The target is acylphosphatase: MYAIISGRVQGVFFRVNTKNKAYELGLTGWVKNRWDGKVEVACEGAKEKIDKMLEWLKKGPKYAKVTNVEHYFDVKEEGFQDFEIVF

The starting antibody Fv, with its heavy chain (HC) and light chain (LC) each numbered sequentially, is: VH: QVQLQQSGPRLVRPSQTLSLTCAISGDSINKGMIFWSWIRQSPSRGLEWLGRTIYDDEWFDDYAVSVKSRITVNPDTSRNQFTLQLNSVTPEDTALYYCARDNNQLSLSASGFDYWGQGTLVTVSS VL: QSALTQPASVSGSPGQSITISCTGTSSDIGYNDYVSWYQQHPDKAPKVLLYEVSKRPSGVSSRFSGSKSGNTASLTISGLQAEDQADYHCSSVNSNNKDVFGGGTKLTVL

In silico complex, binder last:
């Protein structure tokens, strides 16, 4: 899955909470802050776990205000071995 | 043990800047996953959250609407402390001021304002 | 004026249970589960009793419990003791991600 999260999503520990959620779910991929104030997420794993990540991303961590989650399921698999915060 | 030690003047004249310091021991201001806040208390308004600063690869701030035009919260990593600056004070800013920690880590045992400074009563008068 | 409404005072006798209400709106108490309760003794800083509606930090007695229904959160103190005499504050994170507090409740133990 590839997702773009909009709203007040930077400065609220969104990336580190996404990484922790990915480890809980057993997902691999990455998360990063965009220059325009959005957050990007790529994750790979079981469909059930990806659906749970998507539900969490719609809410975000404490103090986040998620206004939109643009998401795509049909993306090429990259074979990620871990889940990392990227820059 | 995490401790928050406050310092600053207790009397400020109207139109001046209120400045308070919160020194942190047993924790690091730039550790991440922590919101460092200022909260004040008065008989007429009770507890009132003023603002916070956090470190997440850079510094971010958020402020209460009521004070947003007058407030700054400044981190100081070299001294492991953060300050409150409230400009253009009036007698309405007379209150007991607290610094407080808010932990946002999913794996930690506490959330909400789990550590508070000792409080500083600031009087704004001529 | 507080964003959240609490009774100004409540009282109870030792051994009784008491409940303190905290009423807001769908934009704060009803918006999420980031509701906390604080105990404050005279001349002391507040101490967190509950967070996320009902979770207790380490070292907080199981006599303190919390719940939420709609736009109202509740703190229940069972087995009331003399040292429970204090002020109690609720807090919420609103839909604009600001912390807001109730006006506080003075608990008197008779």
């Amino acid at each position: 899955m590839y997702a773009i999260i909009s709203g007040r999503v930077q400065g609220v520990f969104f990336r580190v909470n996404t990484k922790n959620k990915a480890y809980e779910l057993g997902l691999t991929g990455w998360v990063k802050n965009r220059w325009d104030g959005k957050v990007e997420v790529a994750c790979e794993g079981a469909k059930e776990k990806i659906d749970k990540m998507l539900e969490w991303l719609k809410k975000g961590p404490k103090y986040a205000k998620v206004t939109n989650v643009e998401h795509y399921f049909d993306v090429k698999e990259e074979g990620f071995q871990d889940f990392e915060i990227v820059f | 043990q995490v401790q928050l030690q406050q310092s600053g003047p207790r009397l400020v004249r109207p139109s001046q800047t209120l400045s308070l310091t919160c020194a942190i021991s047993g924790d690091s201001i730039n550790k991440g996953m922590i919101f460092w806040s200022w909260i004040r208390q008065s008989p007429s308004r009770g507890l009132e959250w003023l603002g916070r600063t956090i470190y997440d690869d850079e510094w971010f701030d958020d402020y209460a609407v009521s004070v947003k035009s007058r407030i700054t919260v400044n981190p100081d990593t070299s001294r492991n402390q953060f300050t409150l600056q409230l400009n253009s004070v009036t007698p309405e800013d007379t209150a007991l001021y607290y610094c407080a920690r808010d932990n946002n880590q999913l794996s930690l045992s506490a959330s909400g304002f789990d550590y508070w400074g000792q409080g500083t009563l600031v009087t704004v008068s001529s | 004026q507080s964003a959240l409404t609490q009774p100004a005072s409540v009282s109870g006798s030792p051994g009784q249970s008491i409940t303190i209400s905290c009423t807001g709106t769908s934009s704060d108490i009803g918006y999420n589960d980031y509701v906390s309760w604080y105990q404050q003794h005279p001349d002391k800083a507040p101490k967190v009793l509950l967070y996320e509606v009902s979770k207790r930090p380490s070292g907080v007695s199981s006599r303190f419990s919390g719940s939420k229904s709609g736009n109202t959160a509740s703190l229940t103190i069972s087995g009331l003791q003399a040292e429970d005499q204090a002020d109690y504050h609720c807090s919420s994170v609103n839909s604009n991600n600001k912390d807001v507090f109730g006006g506080g409740t003075k608990l008197t133990v008779l």

All structures and binding effects described here are predictions from computer-modelled interfaces, not measurements.

The starting design serves as the first template. The swap LC V93I lengthens a CDR-L3 valine that rests against target Tyr63. Predicted binding is essentially unchanged, so the template stays. Isoleucine also reaches target Lys62, and LC Asn97 picks up target Lys65, but these added contacts appear to be worth little.

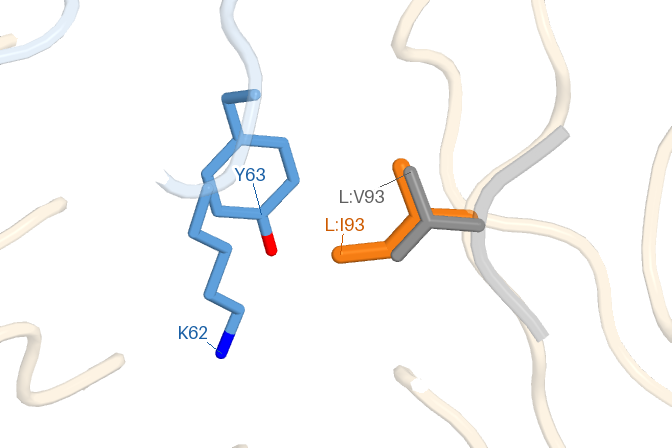
LC V93I beside target Lys62 and Tyr63, with the old side chain gray, the new one orange and target residues blue. In every panel, a dashed line is a polar contact in that particular model; some don't hold up in repeat predictions, and the text doesn't count them.

In the same loop, LC Asp99 lies against target Tyr63 and hydrogen-bonds to it. The variant LC D99L shows a large predicted loss. It cannot be placed reliably on the target, so its contacts are unknown, but leucine, though similar in size, has no way to supply the hydrogen bond.

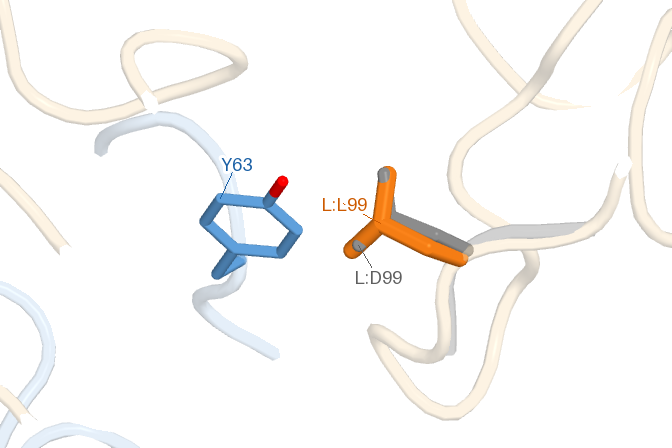
LC D99L laid onto the template's pose, with target Tyr63.

HC D102W puts tryptophan in place of a CDR-H3 aspartate that forms a salt bridge with target Lys62 and both touches and hydrogen-bonds to target Tyr63. By the model, this variant is far less likely to bind. No dependable complex emerges. The bulky, neutral ring probably forfeits both polar interactions and may crowd the site.

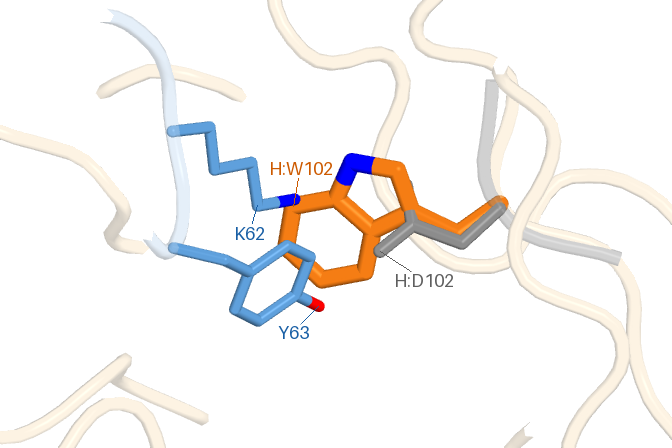
HC D102W overlaid on the template's pose, with target Lys62 and Tyr63.

LC D99G removes the CDR-L3 side chain that hydrogen-bonds to target Tyr63. Predicted binding is sharply reduced, and the binding geometry is uncertain. Glycine offers neither packing surface nor a side-chain acceptor, and it may loosen the loop.

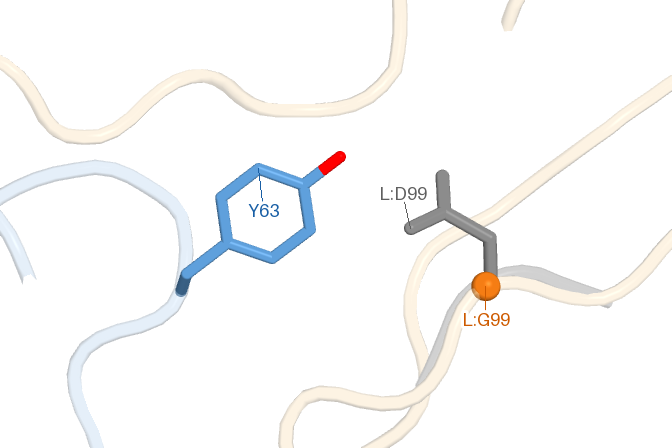
LC D99G and target Tyr63, shown in the template's pose.

LC D99N keeps the shape of that Tyr63 partner while turning its carboxylate into a neutral amide. The result is a predicted loss, though a smaller one than with leucine or glycine, and again the placement is unreliable. Asparagine can still hydrogen-bond, so the series suggests that polarity helps and a charged acceptor serves best. The template keeps LC Asp99.

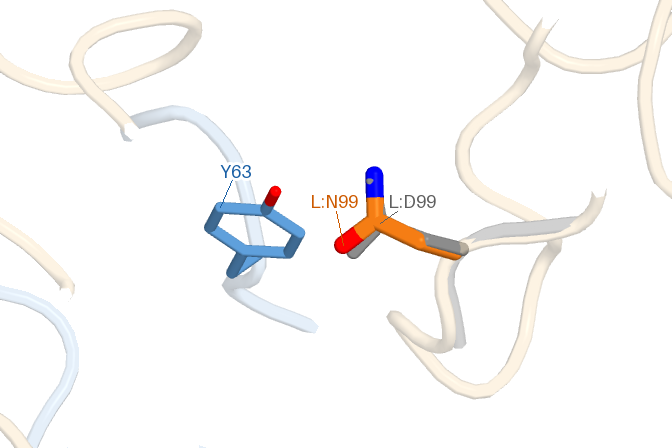
LC D99N superimposed on the template's pose, with target Tyr63.

LC Asn97, also in CDR-L3, touches target Tyr63 and hydrogen-bonds to its backbone. With LC N97Y, predicted binding stays about level, and the swap is not kept. Tyrosine spreads across target Tyr63, Ala64 and Lys65, but the backbone bond disappears, as does one between LC Asn96 and target Lys65. Broader packing plausibly just offsets the lost bonds.

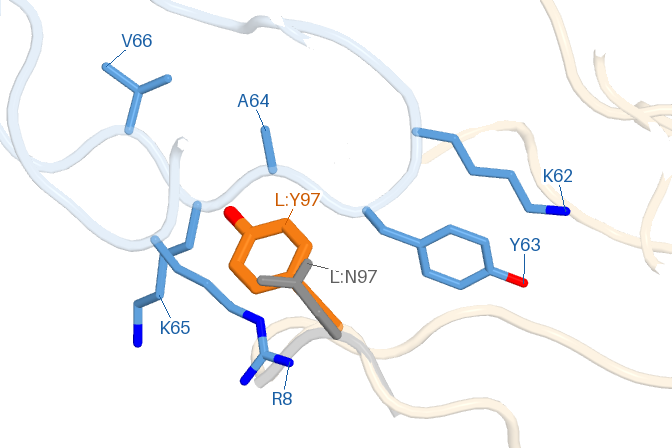
LC N97Y with target Arg8 and the stretch from Lys62 to Val66.

HC R52E reverses the charge of a CDR-H2 arginine that leans on target Tyr63 and sits near the similarly charged target Arg8. A large predicted loss follows, with no trustworthy structure to inspect. Whatever relief from repulsion glutamate offers seems outweighed by something arginine provides, perhaps its fit against the tyrosine or its support of neighboring loops.

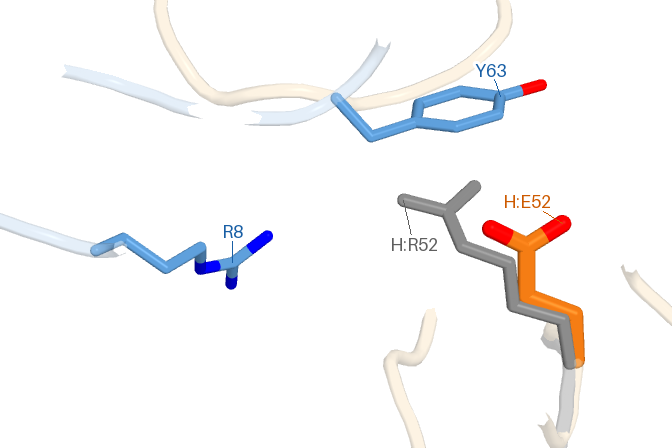
HC R52E laid onto the template's pose, with target Arg8 and Tyr63.

HC Asn104 in CDR-H3 only grazes target Val12, Phe13, Asn17 and Lys62. The swap HC N104D brings a predicted gain, and this variant becomes the template. The aspartate remains just as peripheral. Elsewhere, LC Val93 gains contact with target Lys62, while LC Tyr34 loses its hydrogen bond to that lysine's backbone. These contacts do not clearly explain the gain, though longer-range attraction to a positively charged surface could.

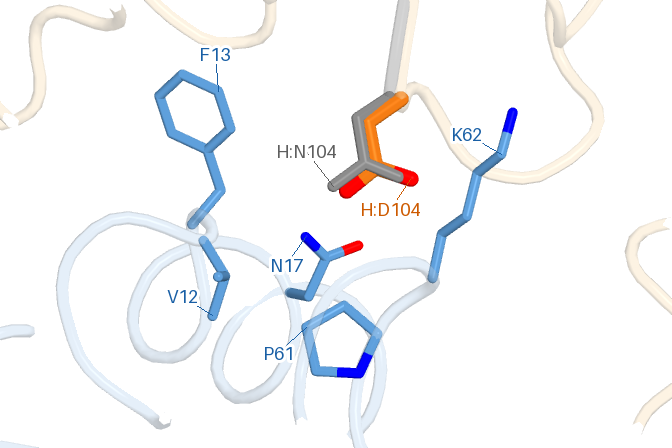
HC N104D with target Val12, Phe13, Asn17, Pro61 and Lys62.

HC I54D places an acid in CDR-H2 where isoleucine covers target Gly11 and Phe13. Predicted binding is improved, and the swap is carried forward. HC Asp54 retains only the Phe13 contact, but nearby HC Asp56 now meets target Gly11 and hydrogen-bonds to the Phe13 backbone. LC Lys98 also no longer sits close to target Arg8 in this model. The benefit may therefore be indirect, with the smaller residue letting its neighbor settle against the target.

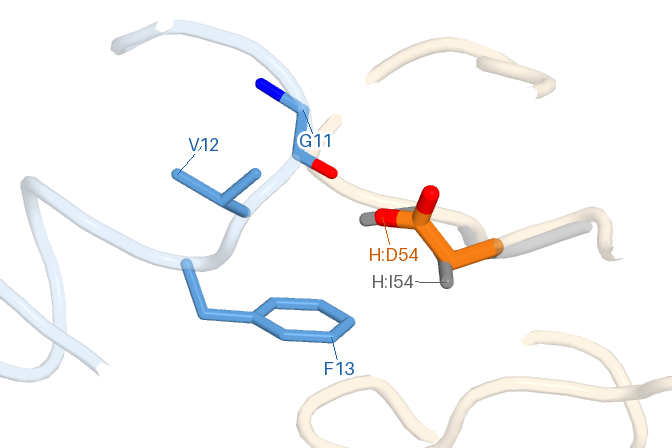
HC I54D beside target Gly11, Val12 and Phe13.

In the current template, LC Asn97 touches target Tyr63 and hydrogen-bonds to the backbone of both Tyr63 and Ala64. The model rates LC N97K more likely to bind, making it the new template. Lysine keeps the Ala64 bond and lies along target Tyr63, Ala64 and Lys65. Tyrosine covered the same residues on an earlier template without a gain, so the advantage may come from combining that reach with a backbone hydrogen bond.

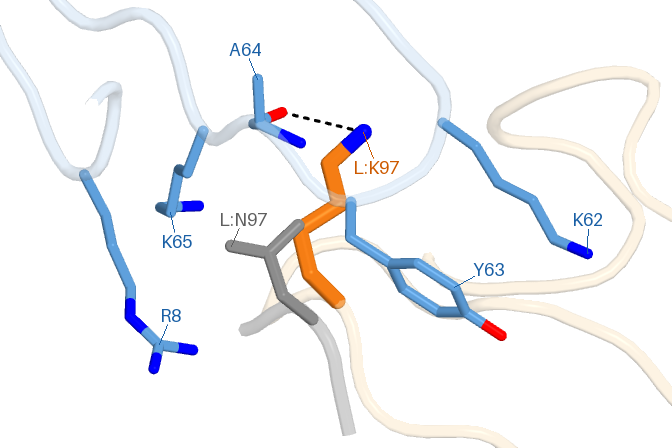
LC N97K with target Arg8, Lys62, Tyr63, Ala64 and Lys65.

HC M33V shortens a CDR-H1 methionine that contacts target Phe13 and Val16. This yields a predicted gain and joins the template. Valine touches the same residues, so the contacts alone give no reason. A compact, branched side chain may cover the hydrophobic patch while giving up less freedom of motion.

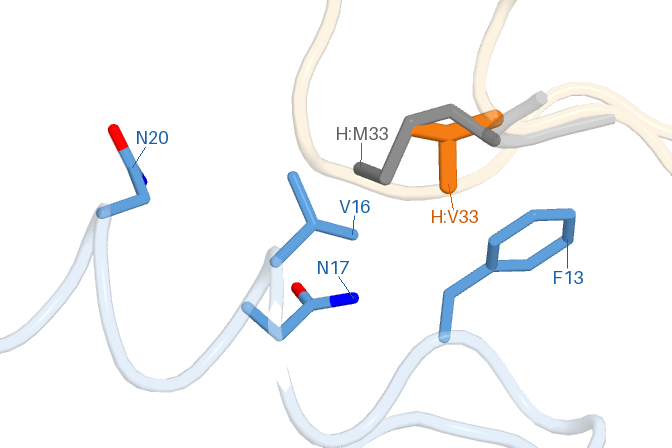
HC M33V with target Phe13, Val16, Asn17 and Asn20.

Nearby in CDR-H1, the ring of HC Phe35 spans target Val12, Phe13 and Tyr63. Removing it with HC F35G greatly reduces predicted binding. The antibody shifts position: the glycine backbone hydrogen-bonds to target Tyr63, and HC Asp54 leaves target Phe13 for Tyr63 and a salt bridge with Arg8. HC Asp56 also loses its hold on Phe13, while HC Arg52 approaches the like charge of target Lys62. The ring seems to fix the alignment of the interface, a role the new contacts do not replace.

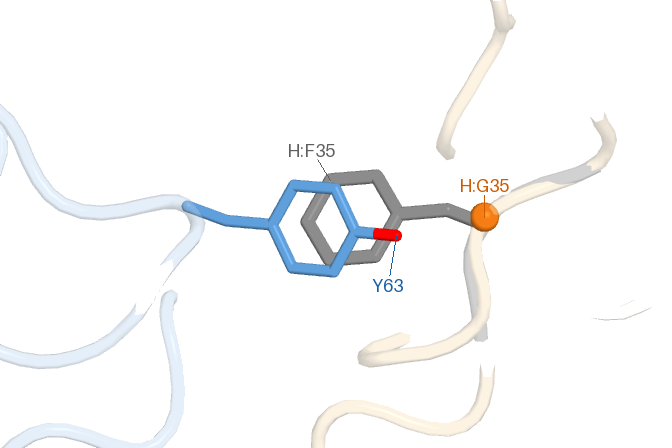
HC F35G with target Tyr63, the template laid onto the variant's pose.

HC Asp56 in CDR-H2 contacts target Gly11 and Phe13, hydrogen-bonds to the Phe13 backbone and forms a salt bridge with target Arg15. For HC D56L, the predicted loss is large, and the model settles on no reliable arrangement. Leucine can make neither polar interaction, which probably accounts for the result.

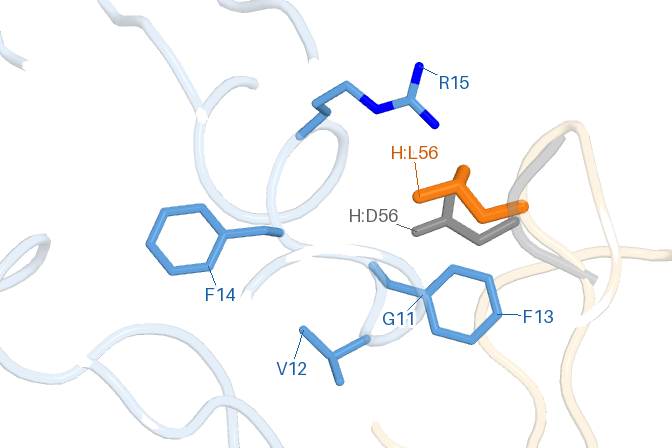
HC D56L overlaid on the template's pose, with target Gly11 through Arg15.

LC Y34W enlarges the CDR-L1 aromatic residue that lies against target Lys62. There is no appreciable predicted gain or loss, and the template keeps tyrosine. Tryptophan touches the same lysine, suggesting that either ring gives it enough surface.

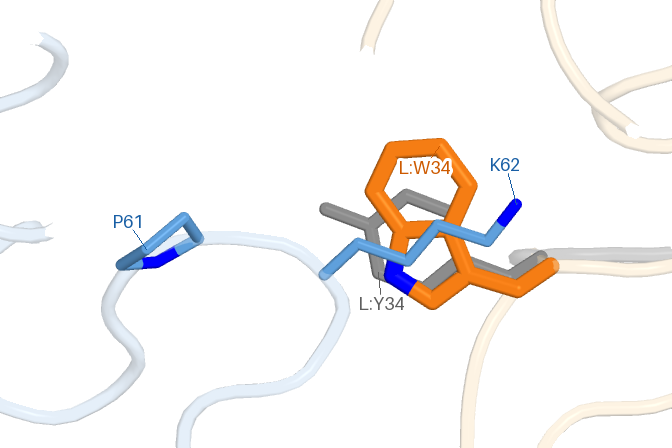
LC Y34W beside target Pro61 and Lys62.

HC V33G strips away the valine side chain covering target Phe13 and Val16. This variant is less likely to bind, by the model. Glycine only brushes Phe13 and loses Val16 altogether. Smaller is thus not always better here, and the position appears to need enough hydrocarbon to reach both residues.

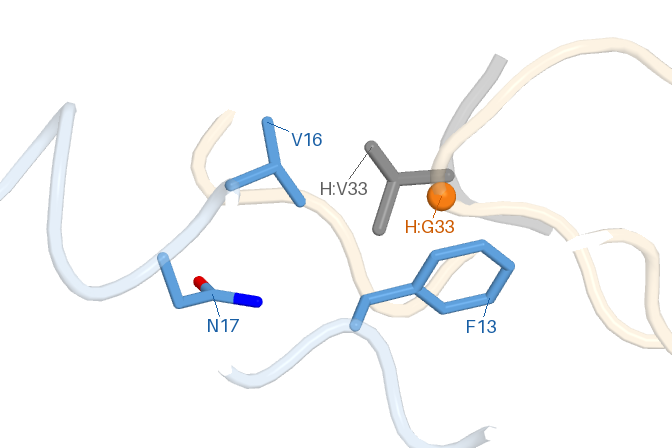
HC V33G with target Phe13, Val16 and Asn17.

HC R52I substitutes a neutral, branched side chain for the arginine that touches target Tyr63 near target Arg8. Predicted binding is much reduced. Isoleucine still contacts Tyr63 and removes the pairing of like charges, but other contacts rearrange. HC Phe60 trades target Gln10 for Arg8 and Val12, and LC Lys97 gains a hydrogen bond to the backbone of target Lys59. LC Val93 loses target Tyr63, and LC Ser95 loses its bond to target Lys65. Together with the glutamate variant, this suggests that arginine helps organize the surrounding interface despite its apparently awkward charge.

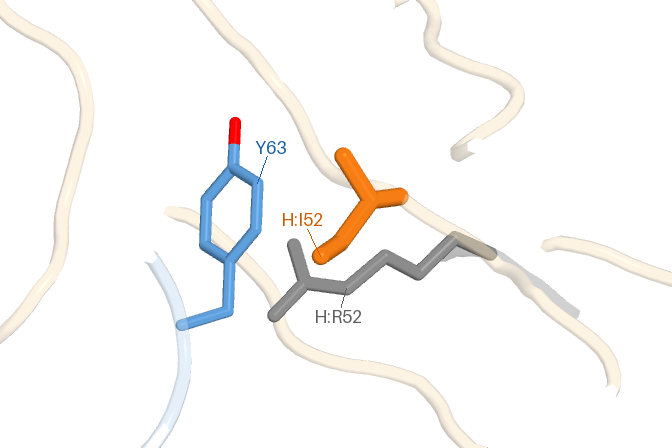
HC R52I beside target Tyr63.

The best design carries HC M33V, HC I54D, HC N104D and LC N97K. Its interface is modelled with confidence, and its predicted binding is greatly improved over the start. Its sequence is: VH: QVQLQQSGPRLVRPSQTLSLTCAISGDSINKGVIFWSWIRQSPSRGLEWLGRTDYDDEWFDDYAVSVKSRITVNPDTSRNQFTLQLNSVTPEDTALYYCARDNDQLSLSASGFDYWGQGTLVTVSS VL: QSALTQPASVSGSPGQSITISCTGTSSDIGYNDYVSWYQQHPDKAPKVLLYEVSKRPSGVSSRFSGSKSGNTASLTISGLQAEDQADYHCSSVNSNKKDVFGGGTKLTVL

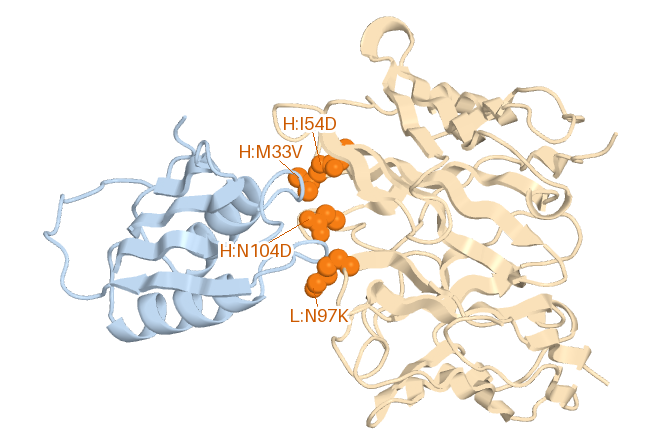
The whole final complex, with the target pale blue, the binder pale orange and side chains that differ from the start as orange spheres.

On this target, the predictions favor a binder that surrounds Tyr63, covers the Val12, Phe13 and Val16 patch, and meets the nearby basic residues with acids. Aromatic HC Phe35 links the tyrosine to the patch, and a compact hydrophobic residue suits HC position 33. LC Asp99 and HC Asp102 hydrogen-bond to target Tyr63. Salt bridges join HC Asp102 to target Lys62, HC Asp56 and Asp57 to target Arg15, and HC Asp62 to target Arg8, although no variant tests HC Asp57 or Asp62.

Around this core, the model prefers aspartate at HC positions 54 and 104, and at LC position 97 a lysine that both packs and bonds to the target backbone. Extra bulk at LC positions 34 and 93 brings no predicted benefit. The predictions argue against replacing the hydrogen-bonding aspartates with neutral residues, cutting HC position 33 or 35 down to glycine, or exchanging HC Arg52 merely because a like charge lies nearby.